A Minibinder for Dephospho-CoA Kinase, One Substitution at a Time

The starting design was a 73-residue minibinder, two helices joined by a long loop, set against dephospho-CoA kinase from Thermoplasmata. Every structure and outcome here was computed, so the effects are plausible predictions that no experiment has checked.

Target sequence: MKIIAFTGMPASGKSEAVQLAKDKGIPVVRMGDLVWEETKRQGKTLDNKHVGFVANNMRKTHGMDVWAKRTVEKIHTLKNPSLVVIDGIRNKEEIEYFKKKLGLDFYVVAIEASDELRRKRAIDRGRTDDSRDLKDLEERDRRESSWGVQKVIAEADIRIPNNGSLDQFKTQVLSVFNKL

Starting binder sequence: MTIEEQLAQADTDYRNYVREAPVAHKEFVAAPGPYGDGDNPADFERRAKKVLRESIELATRNHRARVAEILAQ

Structure prediction before any mutation:
């Protein structure tokens, strides 16, 4: 079993890579979904306040790698797939846990796009005015940086640029799926 | 607390959860935070709706179990 973790700044194209895995029938484990499941288990309604509280409180109580531990548990419930995608890695402690538990079968794949192109995509996909869409991107960038995503990107095993056409990007992602 | 008071509290907690969960769902879908999937809104809404349904089912089962425990003491 090979395991890929996609990482990238907001609007880099990470979601397209994850969707491509889904379209190929590759199992995707979303770390954020595990936070939703714990929120439900605690009897809390699914909203940003409760989800944020559960995520942070579990890290405080059980360690910065708690969601990585639950991700490995979830992977072990799968029917032994040849490839699994992890979505939503946030910090280096999670990567360290995955490397410890999954060893040489684990790869970090960074999706990279220029800041200019990410801003353009945020505007093109937005349903509000350009000023608000850019502020939303800046807030997401600041939040992801506070979790250490840039350090995760810096230490990636594989880098896939997404500065050209969507078809060029998809071809590169599929090449990674086939080579692992 | 008396059995009657425990049953009343259980009913209140359950009714509040069932009333609040759909409202929270609408707000969550409308303005996804850091744990939402802002880049794929249709998939996010589908997944959140599934969790809403499962949450109400779980709350109902937990409520029935809580009532049974109160009555068995």
């Amino acid at each position: 079993m090979k395991i890929i973790a996609f990482t990238g700044m907001p609007a880099s194209g990470k979601s397209e890579a994850v969707q491509l895995a889904k379209d190929k029938g590759i199992p995707v484990v979303r770390m954020g979904d595990l936070v939703w499941e714990e929120t439900k288990r605690q009897g809390k309604t699914l909203d940003n306040k409760h989800v944020g509280f559960v995520a942070n409180n579990m890290r405080k109580t059980h360690g910065m790698d708690v969601w990585a531990k639950r991700t490995v548990e979830k992977i072990h419930t799968l029917k032994n797939p040849s490839l699994v995608v992890i979505d939503g890695i946030r910090n280096k402690e999670e990567i360290e846990y995955f490397k410890k538990k999954l060893g040489l079968d684990f790869y970090v794949v960074a999706i990279e796009a220029s800041d200019e192109l990410r801003r353009k995509r945020a505007i093109d996909r937005g349903r509000t005015d350009d000023s608000r869409d850019l502020k939303d991107l800046e807030e997401r960038d600041r939040r992801e940086s506070s979790w250490g995503v840039q350090k995760v990107i810096a230490e990636a095993d594989i880098r896939i640029p997404n500065n050209g056409s969507l078809d060029q990007f998809k071809t590169q992602v599929l090449s990674v799926f086939n080579k692992l | 607390m008396t059995i009657e008071e425990q049953l009343a509290q259980a009913d209140t907690d359950y009714r509040n959860y069932v009333r609040e969960a759909p409202v929270a769902h609408k707000e969550f879908v409308a303005a996804p935070g850091p744990y939402g999937d802002g880049d794929n809104p249709a998939d996010f809404e589908r997944r959140a709706k599934k969790v809403l349904r499962e949450s109400i089912e779980l709350a109902t089962r937990n409520h029935r179990a809580r009532v049974a425990e109160i009555l068995a003491q």

The binder's first helix lay along the target's loop from G43 to D47, while its second faced target W36, K40 and nearby charged residues. Between them, the binder's loop reached toward target R90, R143 and W147. Each variant was compared with the parent sequence, meaning the best design up to that point.

We began in the binder's first helix with F to L at position 28, and predicted binding was reduced. The phenylalanine had rested against target W36, L46, D47 and N48. Leucine kept the first three but lost N48, which suggests that it filled the site less completely. A new hydrogen bond from binder D39 to the backbone of target A11 did not make up the difference.

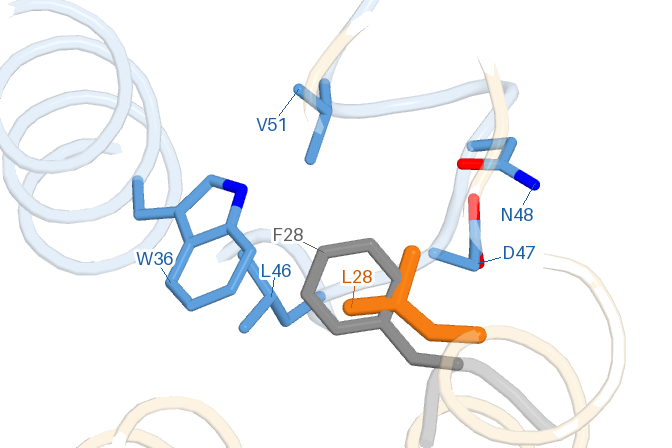
F to L at position 28 near target W36, L46, D47 and N48, with the old side chain gray, the new one orange and target residues blue. These views use one predicted model apiece and draw its polar contacts as dashes; some don't hold up in repeat predictions, and the text doesn't count them.

In the second helix, R to M at position 47 was predicted to weaken binding greatly. The arginine had formed a salt bridge with target D33 and lain against W36 and R30, despite sharing R30's positive charge. Methionine is long but neutral, so it cannot make that bridge. The variant could not be placed reliably on the target, leaving no new contacts to examine.

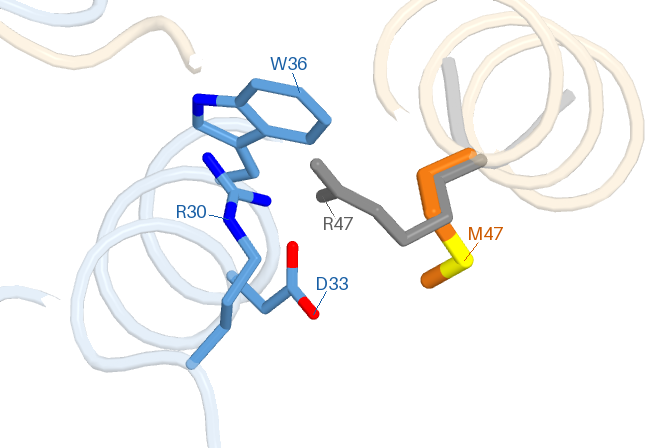
R to M at position 47, with target R30, D33 and W36.

P to E at position 34, in the loop, left predicted binding essentially unchanged. Like proline, glutamate lay against target R143 and W147 and made a backbone hydrogen bond to R90. The parent sequence stayed as it was.

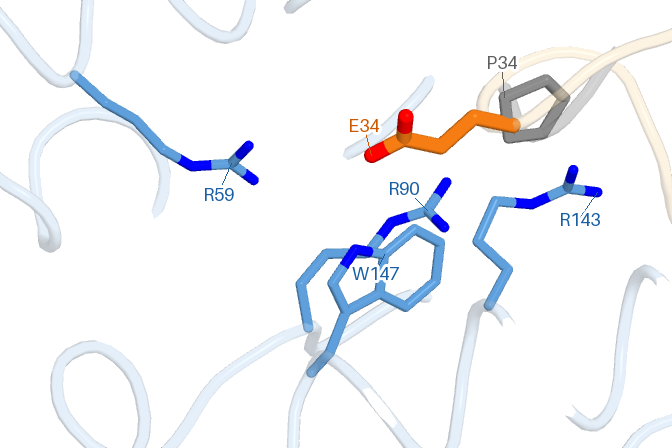
P to E at position 34, with target R90, R143 and W147.

With V to M at position 51, in the second helix, predicted affinity stayed about level. Valine had touched target L46, and the longer methionine also reached W36 and K40. The extra contact brought no evident benefit, so valine remained.

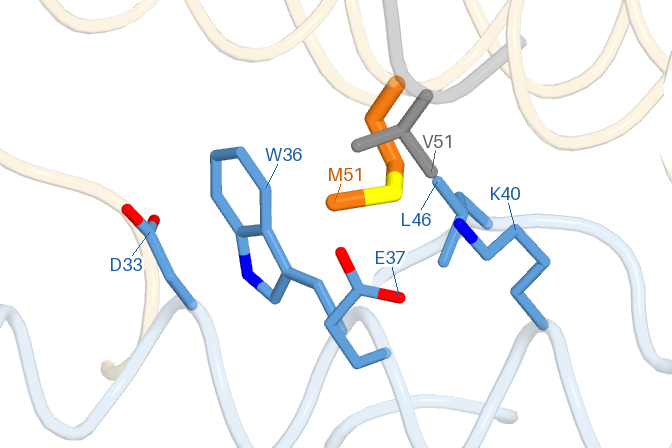
V to M at position 51, with target W36, K40 and L46.

G to P at position 38 improved predicted binding. Neither residue made a lasting contact with the target, so contacts do not explain the result. Proline restricts the backbone far more than glycine and may have steadied the loop in its bound shape. This variant became the parent sequence.

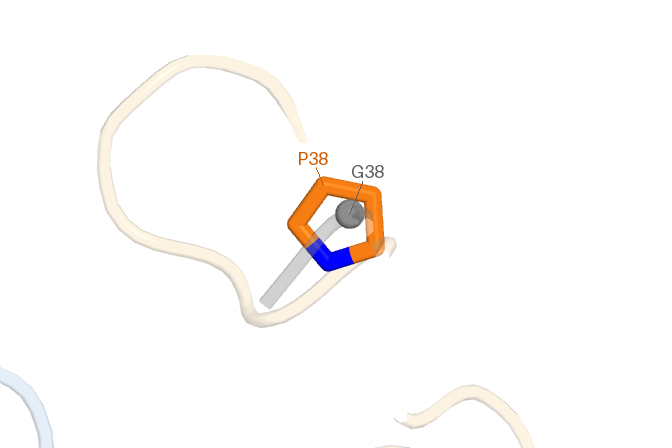
G to P at position 38, with no target residue near enough to draw.

Farther along the second helix, L to F at position 58 scored below the new parent sequence. Leucine had leaned on target K40, whereas phenylalanine met R41 instead. The bulkier ring may have fitted less well against the lysine's hydrocarbon stretch, and it was not kept.

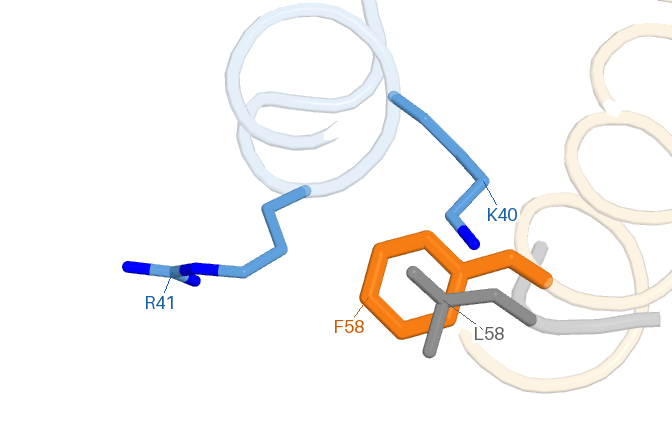
L to F at position 58, with target K40 and R41.

P to E at position 34 returned, now alongside P38, and predicted affinity was about the same. This time glutamate formed salt bridges with target R90 and R143 while staying against W147. However, the backbone hydrogen bond to R90 was gone, and binder R47 came close to the positive target K22. Gains and losses may have cancelled, and proline stayed.

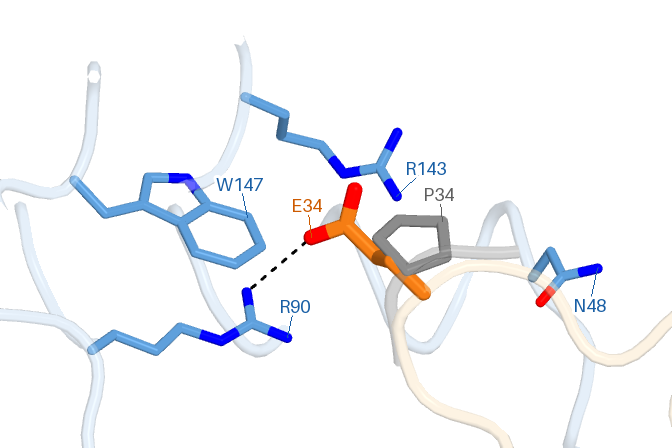
P to E at position 34, with target N48, R90, R143 and W147.

D to N at position 11, in the first helix, made no appreciable difference to predicted binding. Neither side chain engaged the target consistently, so removing this charge apparently mattered little. The substitution was not carried forward.

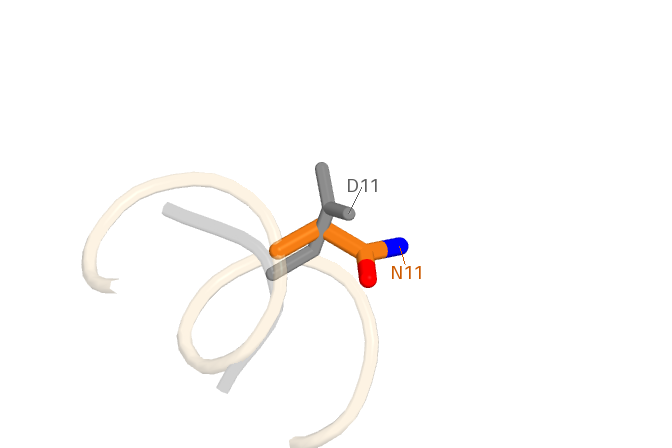
D to N at position 11, with no target residue in range.

For F to E at position 44, in the second helix, predicted affinity decreased sharply. Phenylalanine had packed against target W36. Glutamate still touched W36 and added a salt bridge with R30, but a carboxylate is probably a poor replacement for an aromatic ring beside tryptophan. Elsewhere, binder F28 reached target V51, and binder D37 came near target D87, another negative charge.

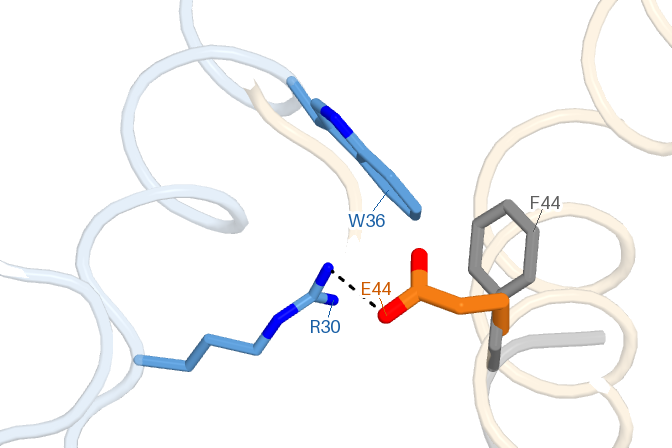
F to E at position 44, with target R30 and W36.

Back in the loop, D to Q at position 39 was predicted to weaken binding. Aspartate had formed a salt bridge with target R140, while neutral glutamine simply rested on S15 and R125. Binder Y35 also lost its backbone hydrogen bond to target W36 and its packing against R90. The negative charge may have helped anchor this whole stretch.

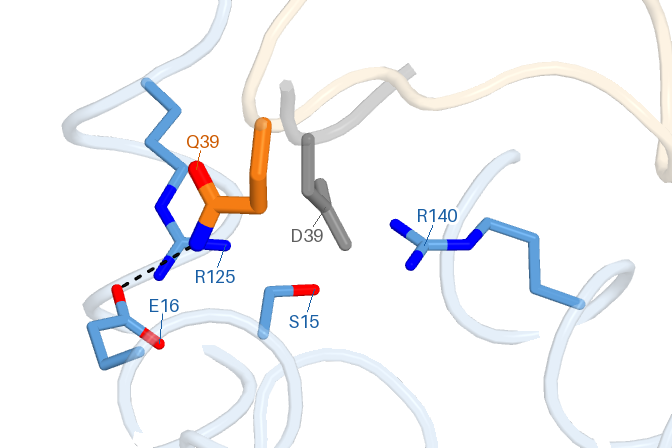
D to Q at position 39, with target S15, R125 and R140.

Predicted affinity was lower with A to K at position 48, in the second helix. Alanine had only grazed target W36 and L46, and lysine pressed against W36. Some new contacts appeared elsewhere, but binder A31 and P34 lost their backbone hydrogen bonds to target N48 and R90, respectively. The long, charged side chain seems to have been accommodated at the loop's expense.

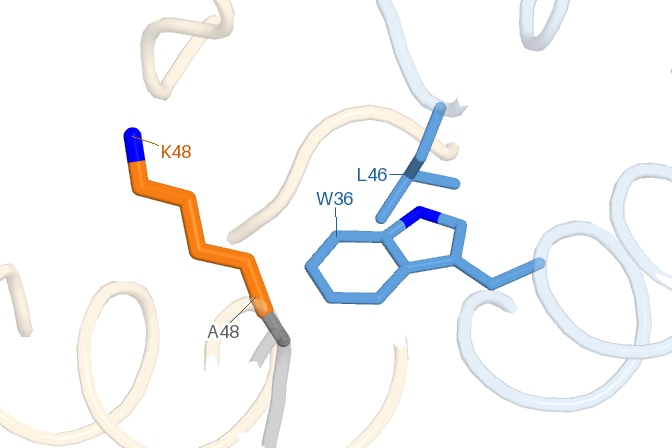
A to K at position 48, with target W36 and L46.

R to L at position 47 scored far below the parent sequence. As with methionine, no dependable bound arrangement emerged. Both hydrophobic replacements gave up the charge that paired with target D33, which points to that salt bridge as important, although arginine's fit against W36 may also have counted.

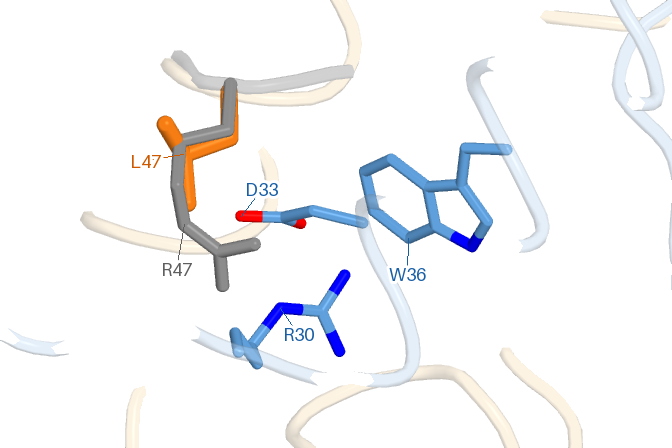
R to L at position 47, with target R30, D33 and W36.

In the first helix, Y to F at position 17 increased predicted affinity. Tyrosine had lain across target G43, K44 and T45, and phenylalanine kept K44 and T45. The hydroxyl had shown no hydrogen bond to the target, so shedding it may have let the ring sit more comfortably, though the contacts alone do not establish this. F17 joined P38 in the parent sequence.

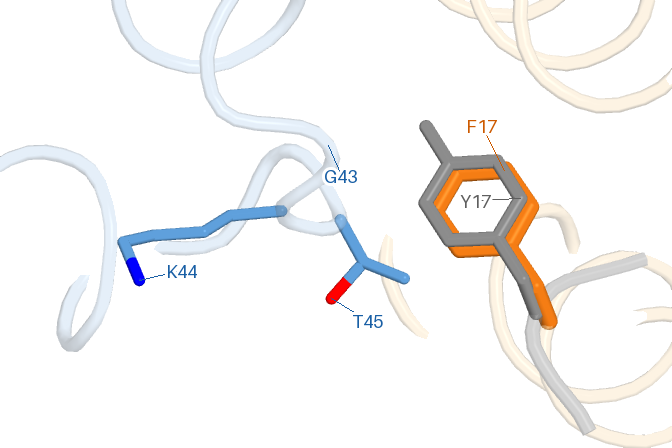
Y to F at position 17, with target G43, K44 and T45.

K to E at position 50, in the second helix, reduced predicted binding. Neither residue held a steady contact with the target, but binder E54 stopped packing against target K40. Positions 50 and 54 lie one helical turn apart, so the new negative charge may have repelled E54 and displaced it. Lysine was retained.

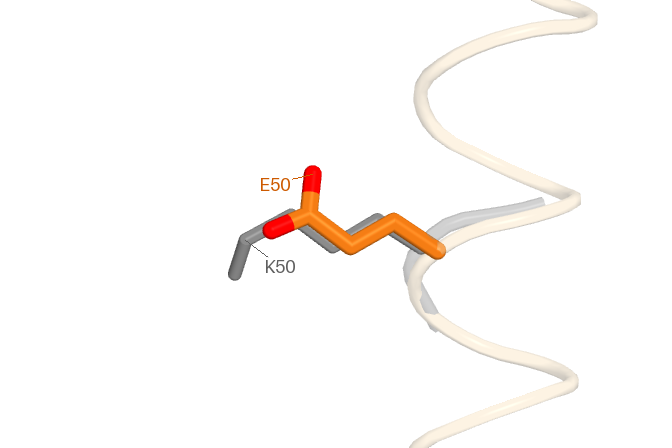
K to E at position 50, with no target residue close enough to show.

With F to V at position 17, predicted affinity was much lower. The ring had reached target K44 and T45, whereas the short valine made no persistent contact. Binder D39 also lost a salt bridge with target R125, and binder E54 its packing on K40. Taken with the tyrosine result, this suggests that the position needed a ring's reach as well as a nonpolar surface.

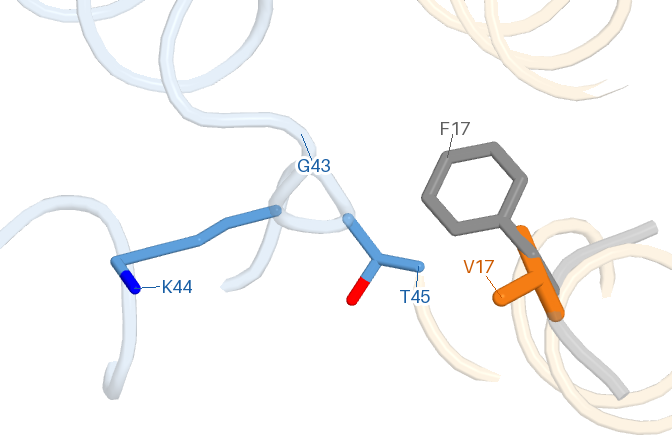
F to V at position 17, with target G43, K44 and T45.

F to N at position 28 was predicted to weaken binding severely. The small, polar asparagine lost target W36 and merely brushed L46, D47 and N48. Binder Y35 lost a hydrogen bond to target R90, and binder R47 came off W36. The order of phenylalanine, then leucine, then asparagine was consistent with a site that rewards a broad hydrophobic face.

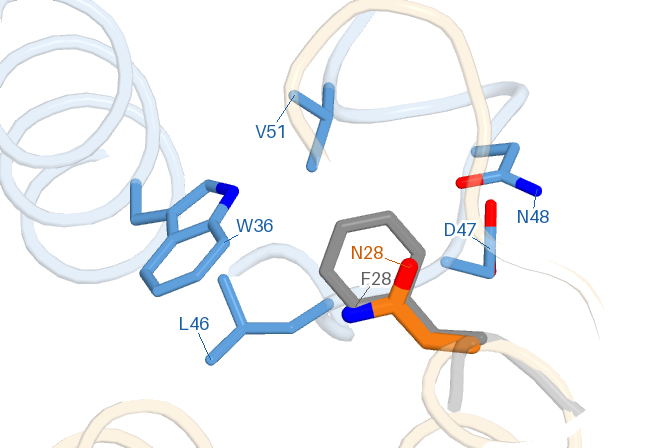
F to N at position 28, with target W36, L46, D47 and N48.

Predicted binding was reduced by G to V at position 33, in the loop. Glycine had lightly touched target N48 and R143. Valine met D136 and R140 instead, and the binder shifted on the target. Binder F28 and R47 each gained a contact, but A31 and P34 lost their backbone hydrogen bonds, and P34 left target R143. The loop probably relied on glycine's small size or backbone freedom.

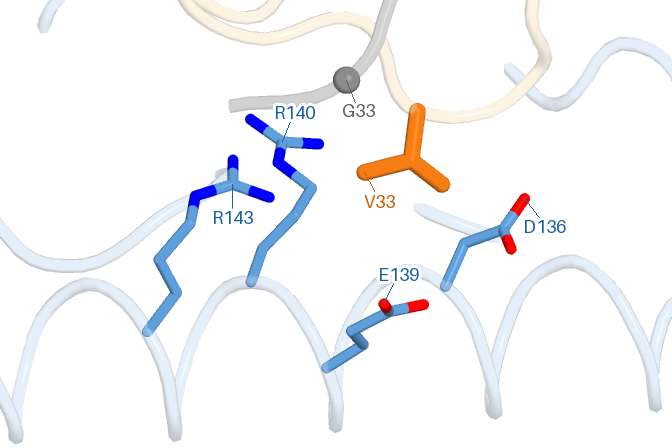
G to V at position 33, with target D136, R140 and R143 and the old binder overlaid on the new pose.

The best design overall carried two substitutions, G to P at position 38 and Y to F at position 17. It scored far above the starting design, and its interface was modelled with confidence.

Final binder sequence: MTIEEQLAQADTDYRNFVREAPVAHKEFVAAPGPYGDPDNPADFERRAKKVLRESIELATRNHRARVAEILAQ

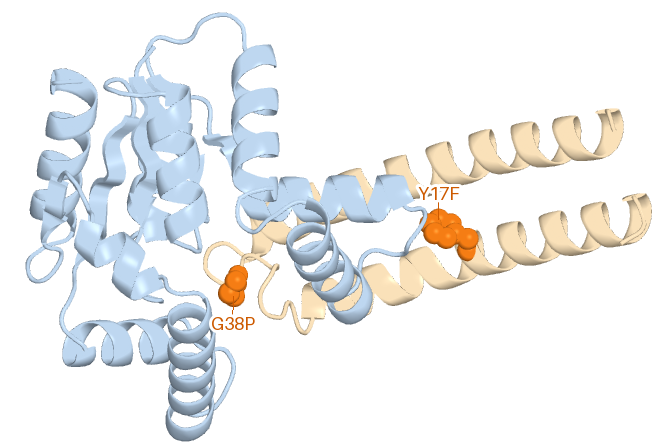
The final complex, with the target pale blue, the binder pale orange and the substituted side chains as orange spheres.

So what did this target want? The predictions favored surrounding target W36 with phenylalanines at binder positions 28 and 44, a small residue at 48, and an arginine at 47 that also paired with target D33. They favored phenylalanine at 17 against target K44 and T45, and leucine at 58 against K40, with lysine retained at binder position 50.

In the binder's loop, they favored glycine at 33, proline at 38, and aspartate at 39 facing target R125 and R140. Binder Y35 made extensive contacts, including hydrogen bonds to target R59 and R90, but was never varied. Positions 11, 34 and 51 tolerated the replacements tried. The changes to avoid, according to the predictions, were replacing the interface rings with smaller or polar side chains, removing the charges at 39 and 47, and adding bulk at 33, 48 or 58.